# Antibody substitutions against a bacterial Mrr domain protein

The target was a bacterial restriction endonuclease type IV Mrr domain-containing protein.

Target sequence: MDDWFPIQVKQKDKVGRPDIDEFETAMRRAERKKGFFVAFDYSRDALAEIQDFFVREHKVIVPLTVQEILDEAIARKLA

Starting antibody Fv: VH: QVQLQESGPGLVKPSQTLSLTCSFSGFSFFSSVIRLGWIRQPSGKGLEWLAYIDVEDKKNYNPSLKSRLTISKDTSKNQVSLKITSVTAADTAVYFCARLRVLNFNYWGQGTLVTVSS VL: DIQMTQSTSSLSASVGDRVTITCRASQRKKLLVAWYQQKPGKAVKLLIYYVSELQSGVPSRFSGSGSGTDYTLTISSLQQEDFATYFCQQYKKGRPTFGQGTKLEIK

Backbone model:
């Protein structure tokens, strides 16, 4: 498979900007333009950095929460 | 199965307070990634963002309307509410509840019409 | 605040046409622009976010582009279900603002 997306998982109550900065470096090193971050929640500074990263480098980090993933899985089973 | 349903008075007299309620389902309101907000659309016109609120009760208001707006939530009822004080005919619009994910409104209700008329 | 202007309020086109809708920002900045579709009696639908990223479930005939002050939504081959009103939106400093809308009508 030639197309893949890096995924970072952090088991924290709130992911901060330093955690996003670390993932940005991993994405640059892997030469990937889109990646997924999974955590319980995100600080405002982390979410702002995700937006700024796109503005600066045209790369996308999709911030997912564990709860969102569970909600979507339950919704699919009920559909 | 994200659902958002607005409920409003239909008709409000000038100078009164307009109260709106949004009932939501199909997602959990537990993180700062998700915010709930209100957008309105006067007949034949564009969209105007009013306010949004996050899980930690952080509120953001449209600066041009801030003095008249109050957004609140009741997480036990899965509801978000908006009040607009001192209404005039200019507040006649369809009012939408919408879910903001990071910076984009990815789910919207059907809207509820509120008419301000004597 | 950054104002978003859609100078064309109404546009007529035929099924199969390539359609471009334009949105202009009041300030030259690197903006995170989104596009929405509105049909009467239906919930508003997010089409494009981050200027050019296609929202899940949106047909690939929709695309977005732009930078600085000028942003566009393109429909590569117009379908019957695409007749609607389209809005751009920017998000800066927690304050989303929308364009006035462009109504796409059948010719």
């Amino acid at each position: 498979m030639d197309d893949w997306f890096p995924i970072q998982v952090k088991q924290k109550d709130k992911v901060g900007r330093p955690d996003i900065d670390e993932f940005e470096t991993a994405m640059r090193r892997a030469e990937r333009k889109k990646g997924f971050f999974v955590a319980f929640d995100y600080s405002r500074d982390a979410l702002a950095e995700i937006q700024d990263f796109f503005v600066r480098e045209h790369k996308v980090i999709v911030p997912l929460t564990v709860q969102e993933i569970l909600d979507e899985a339950i919704a699919r089973k009920l559909a | 199965q994200v659902q958002l349903q607005e409920s409003g008075p239909g008709l409000v007299k000038p100078s009164q307070t307009l109260s709106l309620t949004c009932s939501f389902s199909g997602f959990s309101f537990f993180s700062s990634v998700i915010r709930l907000g209100w957008i309105r659309q006067p007949s034949g016109k564009g969209l105007e963002w009013l306010a949004y609120i996050d899980v930690e009760d952080k509120k953001n208001y449209n600066p041009s309307l801030k003095s008249r707006l109050t957004i609140s939530k009741d997480t036990s009822k899965n509801q978000v509410s908006l009040k607009i004080t001192s209404v005039t005919a200019a507040d006649t619009a369809v009012y939408f509840c919408a879910r903001l994910r990071v910076l984009n409104f990815n789910y919207w209700g059907q809207g509820t019409l509120v008419t301000v008329s004597s | 605040d950054i104002q978003m202007t859609q100078s064309t309020s109404s546009l007529s086109a035929s099924v199969g046409d390539r359609v471009t809708i334009t949105c202009r920002a009041s300030q030259r900045k690197k903006l995170l622009v989104a596009w929405y579709q509105q049909k009467p009696g239906k919930a508003v639908k997010l089409l494009i976010y981050y200027v050019s990223e296609l929202q899940s479930g949106v047909p690939s005939r929709f695309s977005g582009s732009g930078s600085g002050t000028d942003y566009t939504l393109t429909i590569s081959s117009l379908q019957q279900e695409d007749f609607a009103t389209y809005f751009c939106q920017q998000y800066k400093k927690g304050r989303p603002t929308f364009g006035q809308g462009t109504k796409l009508e059948i010719k």

Every structure and binding effect described here was computed, and none was measured.

## Design 1: H:E56→D

The first substitution shortened H:E56 in CDR-H2, which formed salt bridges with target K14 and R44. (H: and L: mark the antibody's heavy and light chains, each numbered sequentially; target residues have no prefix.)

Predicted binding was essentially unchanged, and the starting antibody remained the working design. The aspartate made no steady target contact, and H:K58 no longer rested against R44. The contacts did not explain why these losses were tolerated.

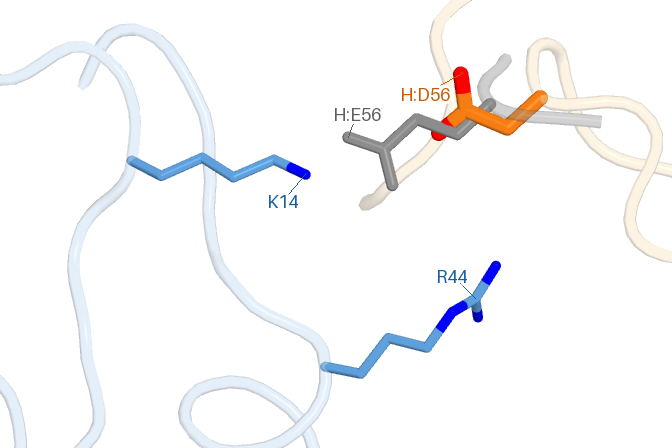
H:E56→D near K14 and R44, with the old side chain in gray, the new one in orange and target residues in blue. These views use one predicted model apiece and draw its polar contacts as dashes; only those that persist from model to model count as bonds in the text.

## Design 2: L:L32→Y and L:Y50→S

L:L32 in CDR-L1 lay against Q51, F54 and V55 on a target helix, while L:Y50 in CDR-L2 touched F54 and V60. This design enlarged the former and shrank the latter.

The pair was predicted to bind worse and was dropped. The model could not place the antibody reliably, so the new contacts were unknown. Crowding the helix or removing a ring from the hydrophobic patch around F54 could each have contributed.

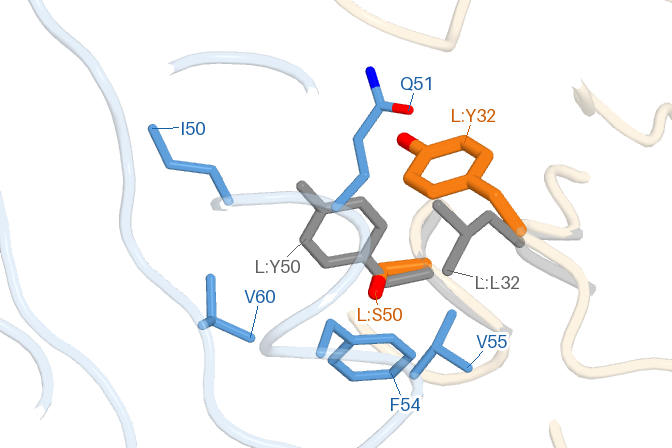
L:L32→Y and L:Y50→S laid onto the earlier pose, with target I50, Q51, F54, V55 and V60.

## Design 3: H:S32→L and L:L32→I

H:S32 in CDR-H1, which hydrogen-bonded through its backbone to D41, became leucine. L:L32, against Q51, F54 and V55, became its isomer isoleucine.

The result was expected to be a stronger binder and became the working design. H:L32 kept the backbone bond and added packing against S43 and R44, while L:I32 retained its predecessor's partners. Elsewhere, H:S31 gained a hydrogen bond to D41, L:V51 met F54, and H:S28 lost a hydrogen bond to D71. The larger surface buried by H:L32 plausibly helped, although the two substitutions were not tested separately.

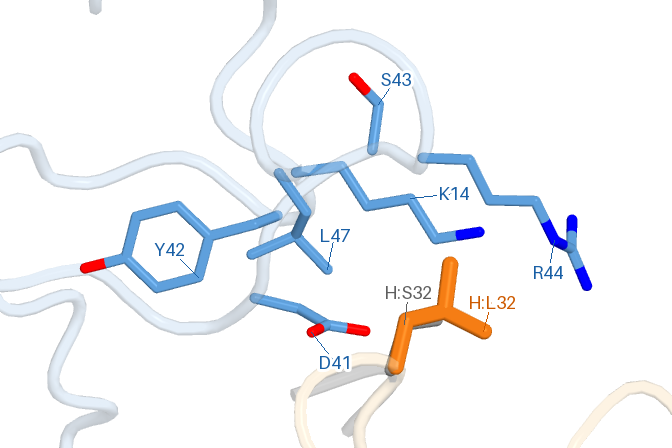
H:S32→L beside target K14, D41, Y42, S43, R44 and L47.

## Design 4: H:L32→M and L:V51→Y

Methionine replaced H:L32, which contacted D41, S43 and R44, and tyrosine replaced L:V51, a CDR-L2 residue lying against F54.

A large predicted loss followed, and neither substitution was kept. No dependable model of the complex emerged. Tyrosine may have been too bulky beside F54, or flexible methionine may have fitted less snugly than leucine.

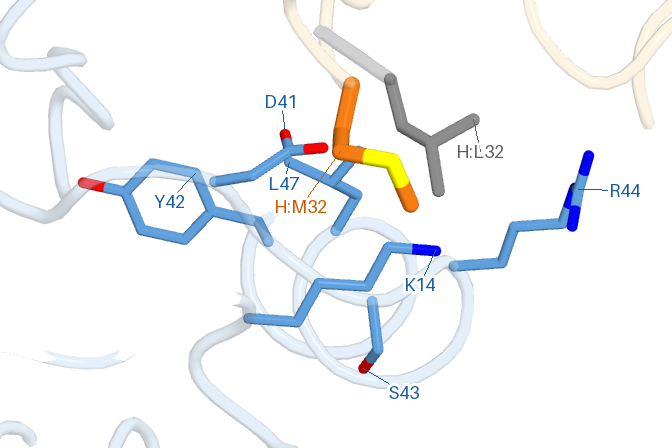
H:L32→M superimposed on the earlier pose, near target D41, S43 and R44.

## Design 5: H:R101→K and L:Y50→V

H:R101 in CDR-H3 donated a hydrogen bond to the backbone of P63 and formed a salt bridge with E68. It became lysine, while L:Y50, against F54 and V60, became valine.

Together they were predicted to diminish binding, so the working design stood. The binding geometry was uncertain. Lysine preserved the charge but lacked arginine's broad array of hydrogen-bond donors, and valine lacked tyrosine's reach; either shortfall might have mattered.

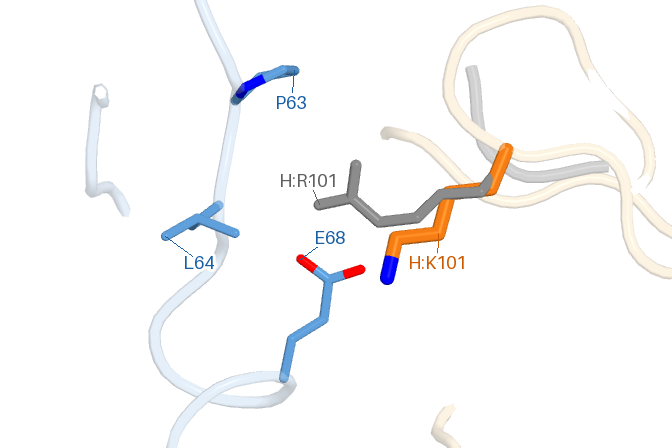
H:R101→K overlaid on the earlier pose, with target P63, L64 and E68.

## Design 6: H:L32→T

This substitution put a small polar residue in place of H:L32, which bonded to D41 through its backbone and leaned on S43 and R44.

It was expected to reduce affinity, and leucine stayed. Threonine kept the backbone bond and added hydrogen bonds to D41 and the Y42 backbone, but gave up the packing. H:S31 also lost its bond to D41, and H:E56 sat near that like-charged residue. Because polar groups must shed water to pair up, the new bonds probably repaid less than leucine's packing had.

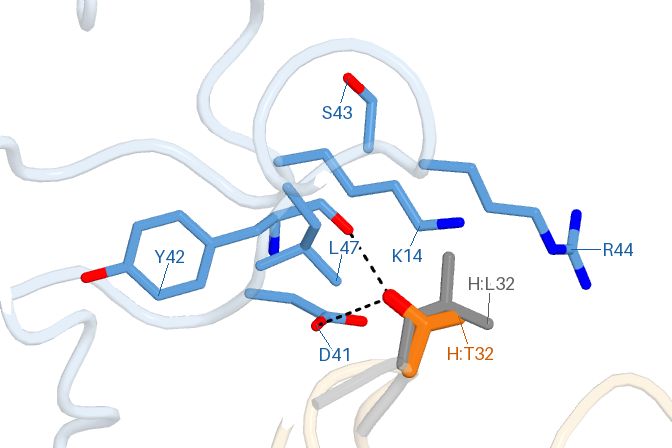
H:L32→T among target D41, Y42, S43 and R44.

## Design 7: H:V33→W

In the working design, H:V33 of CDR-H1 nestled against Y42, L47 and T65. It was exchanged for tryptophan, the largest side chain.

The variant was predicted to bind far worse and was discarded. It had no reliable bound arrangement to inspect, but the likeliest reading was that a space suited to valine could not hold an indole ring.

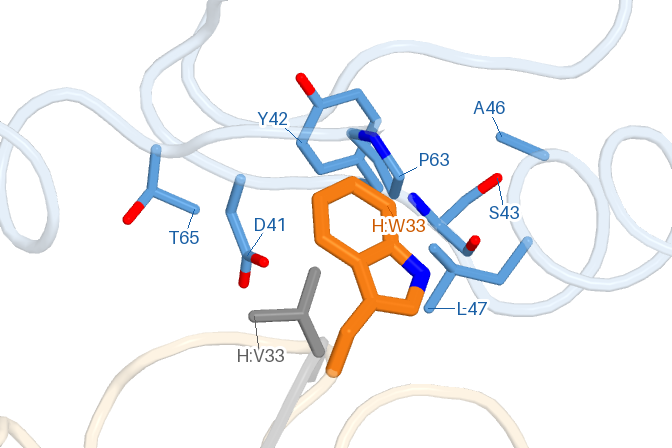
H:V33→W placed on the earlier pose, with target residues including Y42, L47, P63 and T65.

## Design 8: H:R101→H and H:V102→A

Two CDR-H3 neighbors were shortened together: H:R101, the partner of E68 and the P63 backbone, and H:V102, which rested on P63.

This design was expected to be a much weaker binder and was set aside. Its position on the target could not be established. Histidine, shorter and mostly neutral, probably could not reproduce the salt bridge, and alanine offered less surface to P63, though the share of each was unknown.

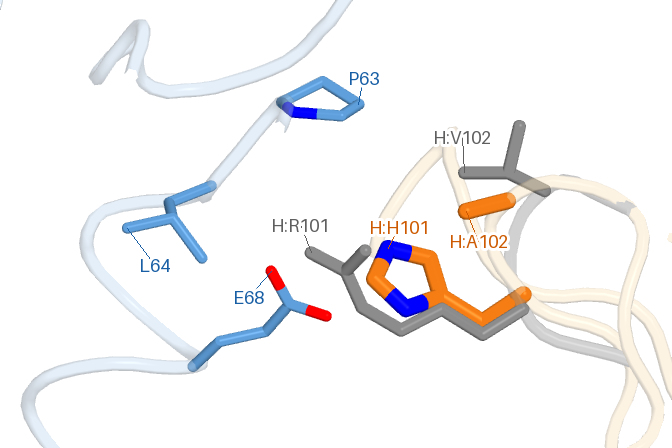
H:R101→H and H:V102→A laid onto the earlier pose, beside target P63, L64 and E68.

## Design 9: L:Y50→I

Here L:Y50 changed alone, trading the ring that touched F54 and V60 for a branched aliphatic group.

The outcome was a predicted loss, so tyrosine was retained. As with serine and valine at this position, the complex could not be modelled with confidence. This single substitution suggested that hydrophobicity was not enough, and that the patch favored tyrosine's length or flat aromatic face.

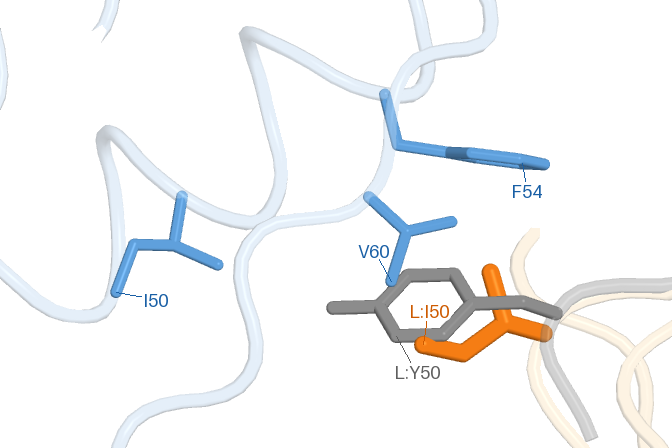
L:Y50→I superimposed on the earlier pose, with target I50, F54 and V60.

## Design 10: L:K30→N

L:K30 in CDR-L1 lay against V55. Asparagine shortened the side chain and removed its positive charge.

The substitution was predicted to boost binding and entered the working design. L:N30 still touched V55, and H:S31 lost its hydrogen bond to D41, so the contacts offered no clear explanation. One possibility was reduced repulsion from nearby R56 on the target.

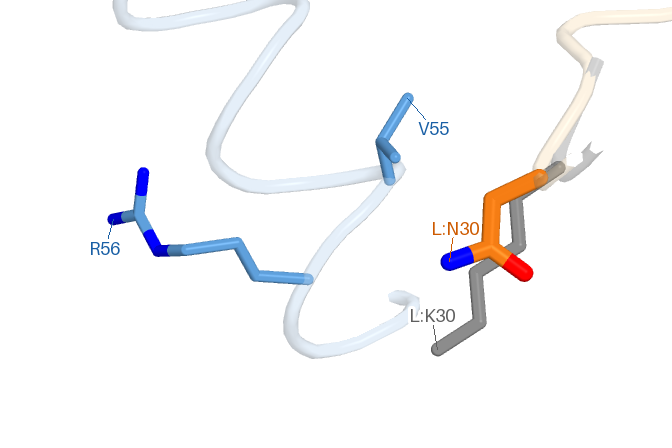
L:K30→N next to target V55 and R56.

## Design 11: H:F30→T

H:F30 in CDR-H1 had contacted Q67 in the starting antibody, but in the working design it only grazed D41. Threonine took its place.

This version was predicted to bind better and was carried forward. H:T30 merely brushed D41 and Q67, too little to account for the gain. A small polar residue may simply have suited this edge of the interface better than a largely unused hydrophobic ring.

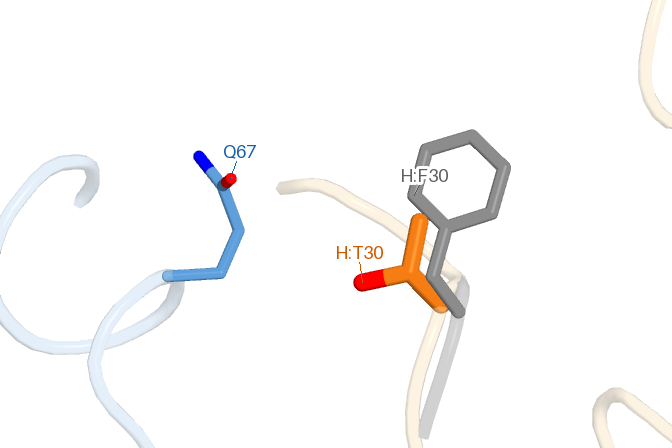
H:F30→T near target Q67.

## Design 12: H:L32→R and H:K58→E

H:L32, in contact with D41, S43 and R44, acquired a positive charge. H:K58 in CDR-H2, which lay against R44 despite their like charges, became negative.

The combination was expected to reduce affinity and was not adopted. H:E58 formed a salt bridge with R44, but H:D54 and H:E56 lost theirs, and H:E56 came close to acidic D41. H:R32 kept the backbone bond and touched R44 and L47, while bringing its charge near K14 and R44. The new bridge apparently did not offset the disrupted network and added repulsion.

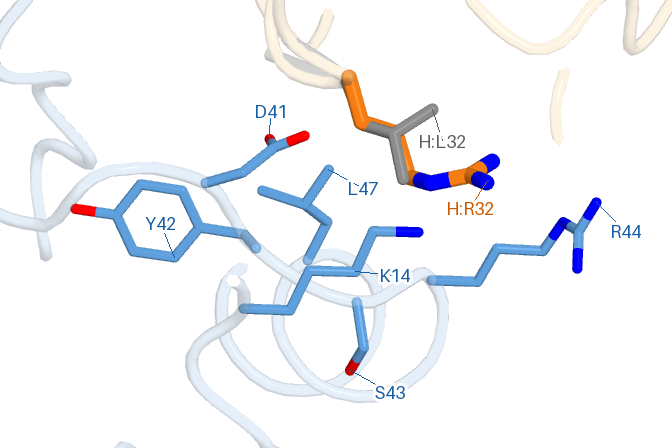
H:L32→R with target K14, D41, R44 and L47.

## Design 13: L:S56→D

L:S56 in CDR-L2, which had no persistent contact with the target, was replaced by aspartate.

Predicted affinity stayed about level, and the working design kept its serine. The aspartate found no stable partner either, so its charge was probably too far from the target to matter.

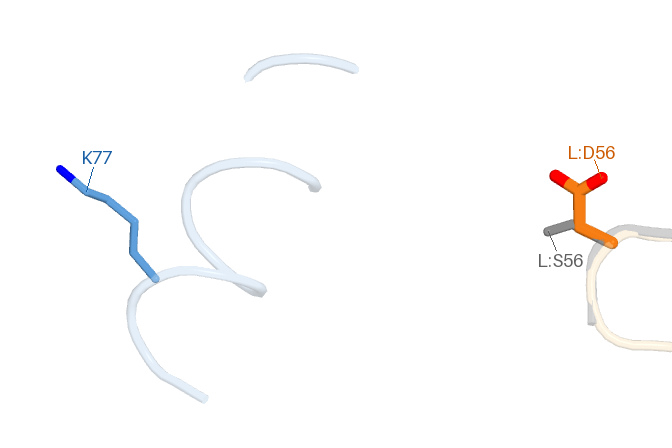
L:S56→D with target K77.

## Design 14: H:E56→Q and L:I32→R

Glutamine neutralized H:E56, the salt-bridge partner of K14 and R44. Arginine replaced L:I32 against Q51, F54 and V55.

The pair was predicted to diminish binding sharply and was rejected. H:Q56 held only a hydrogen bond to R44. L:R32 kept the helix contacts and hydrogen-bonded to Q51, which H:V102 now also touched. Placing a charge against hydrophobic F54 and V55 was probably costly. The missing bridges may have contributed, although their loss had been tolerated in design 1.

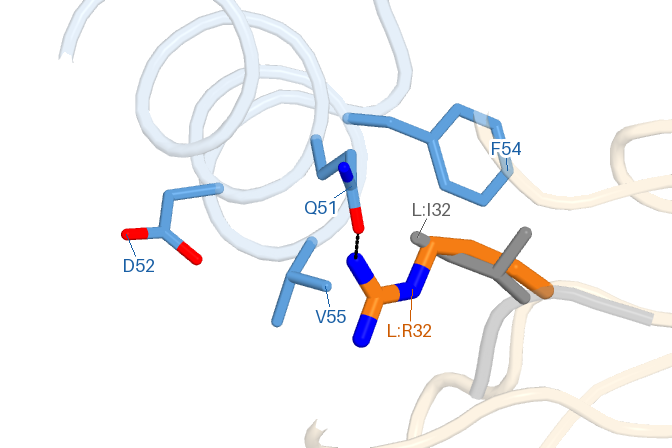
L:I32→R against target Q51, D52, F54 and V55.

## Design 15: H:E56→D and L:V51→T

H:E56, still paired with K14 and R44, was shortened again. This time L:V51, against F54, also became threonine, which has a hydroxyl in place of one methyl group.

The variant was expected to be a weaker binder, leaving the working design unchanged. H:D56 kept both salt bridges here, whereas L:T51 scarcely reached F54. Since H:E56→D alone had been neutral, weaker hydrophobic contact was the likelier cause, though that comparison came from a different background.

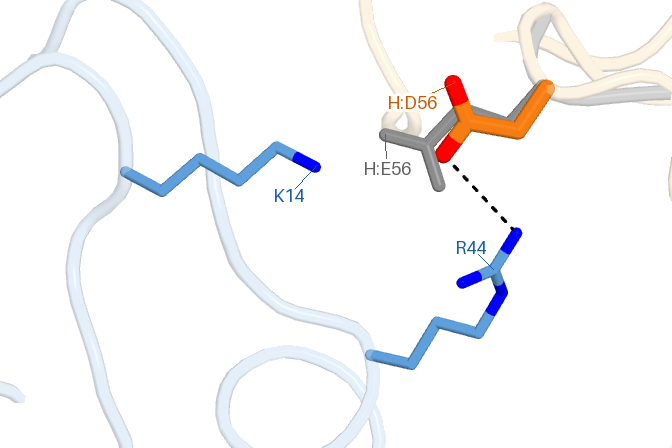
H:E56→D beside target K14 and R44.

## Design 16: H:L103→T and L:E53→D

H:L103 in CDR-H3 rested on Q51, while L:E53 in CDR-L2 formed a salt bridge with K34 and touched V60. Both received smaller side chains.

The substitutions were expected to enhance affinity, and both were kept. H:T103 stayed against Q51, joined by H:V102, and L:D53 preserved the bridge while leaving V60. Threonine may have let CDR-H3 settle closer to the helix, or aspartate may have held K34 with less flexibility to lose. Neither effect was isolated.

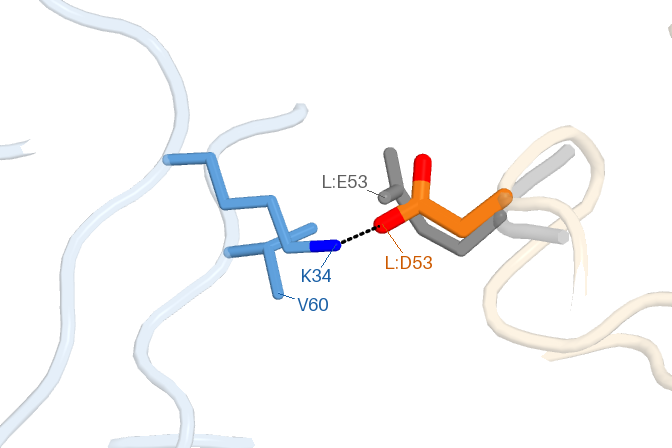
L:E53→D with target K34 and V60.

## The resulting antibody

Design 16 was the best of the series and was predicted to bind far better than the starting antibody. It carried H:F30→T, H:S32→L, H:L103→T, L:K30→N, L:L32→I and L:E53→D, and its interface was modelled with confidence.

Final sequence: VH: QVQLQESGPGLVKPSQTLSLTCSFSGFSFTSLVIRLGWIRQPSGKGLEWLAYIDVEDKKNYNPSLKSRLTISKDTSKNQVSLKITSVTAADTAVYFCARLRVTNFNYWGQGTLVTVSS VL: DIQMTQSTSSLSASVGDRVTITCRASQRKNLIVAWYQQKPGKAVKLLIYYVSDLQSGVPSRFSGSGSGTDYTLTISSLQQEDFATYFCQQYKKGRPTFGQGTKLEIK

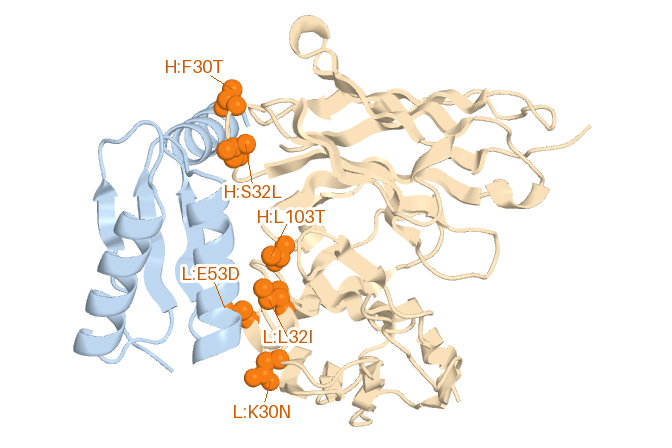
The whole final complex, with the target in pale blue, the antibody in pale orange and side chains that differ from the start as orange spheres.

## What the target wanted from a binder

Around Q51, F54, V55 and V60, the predictions favored closely fitted, largely hydrophobic side chains: L:I32, L:V51 and aromatic L:Y50. Every design that replaced this tyrosine fared worse, as did paired substitutions that brought bulk, charge or polarity to the other two positions.

Along the D41 to R44 loop, they favored leucine's packing at H:32 over threonine's extra hydrogen bonds, and compact valine over tryptophan at H:33. Acidic H:D54 and H:E56 faced the basic patch of R44 and K14, with aspartate also tolerated at H:56. In CDR-H3, H:R101 linked the P63 backbone to E68 beside H:V102, and neither design that replaced the arginine held up. On the light chain, L:D53 complemented K34.

Smaller polar residues were favored at H:30 and L:30 and, as part of a pair, at H:103. Overall, the predictions argued against overfilling snug sites, putting charges against hydrophobic surface, and giving up established packing or charge networks for a new polar bond.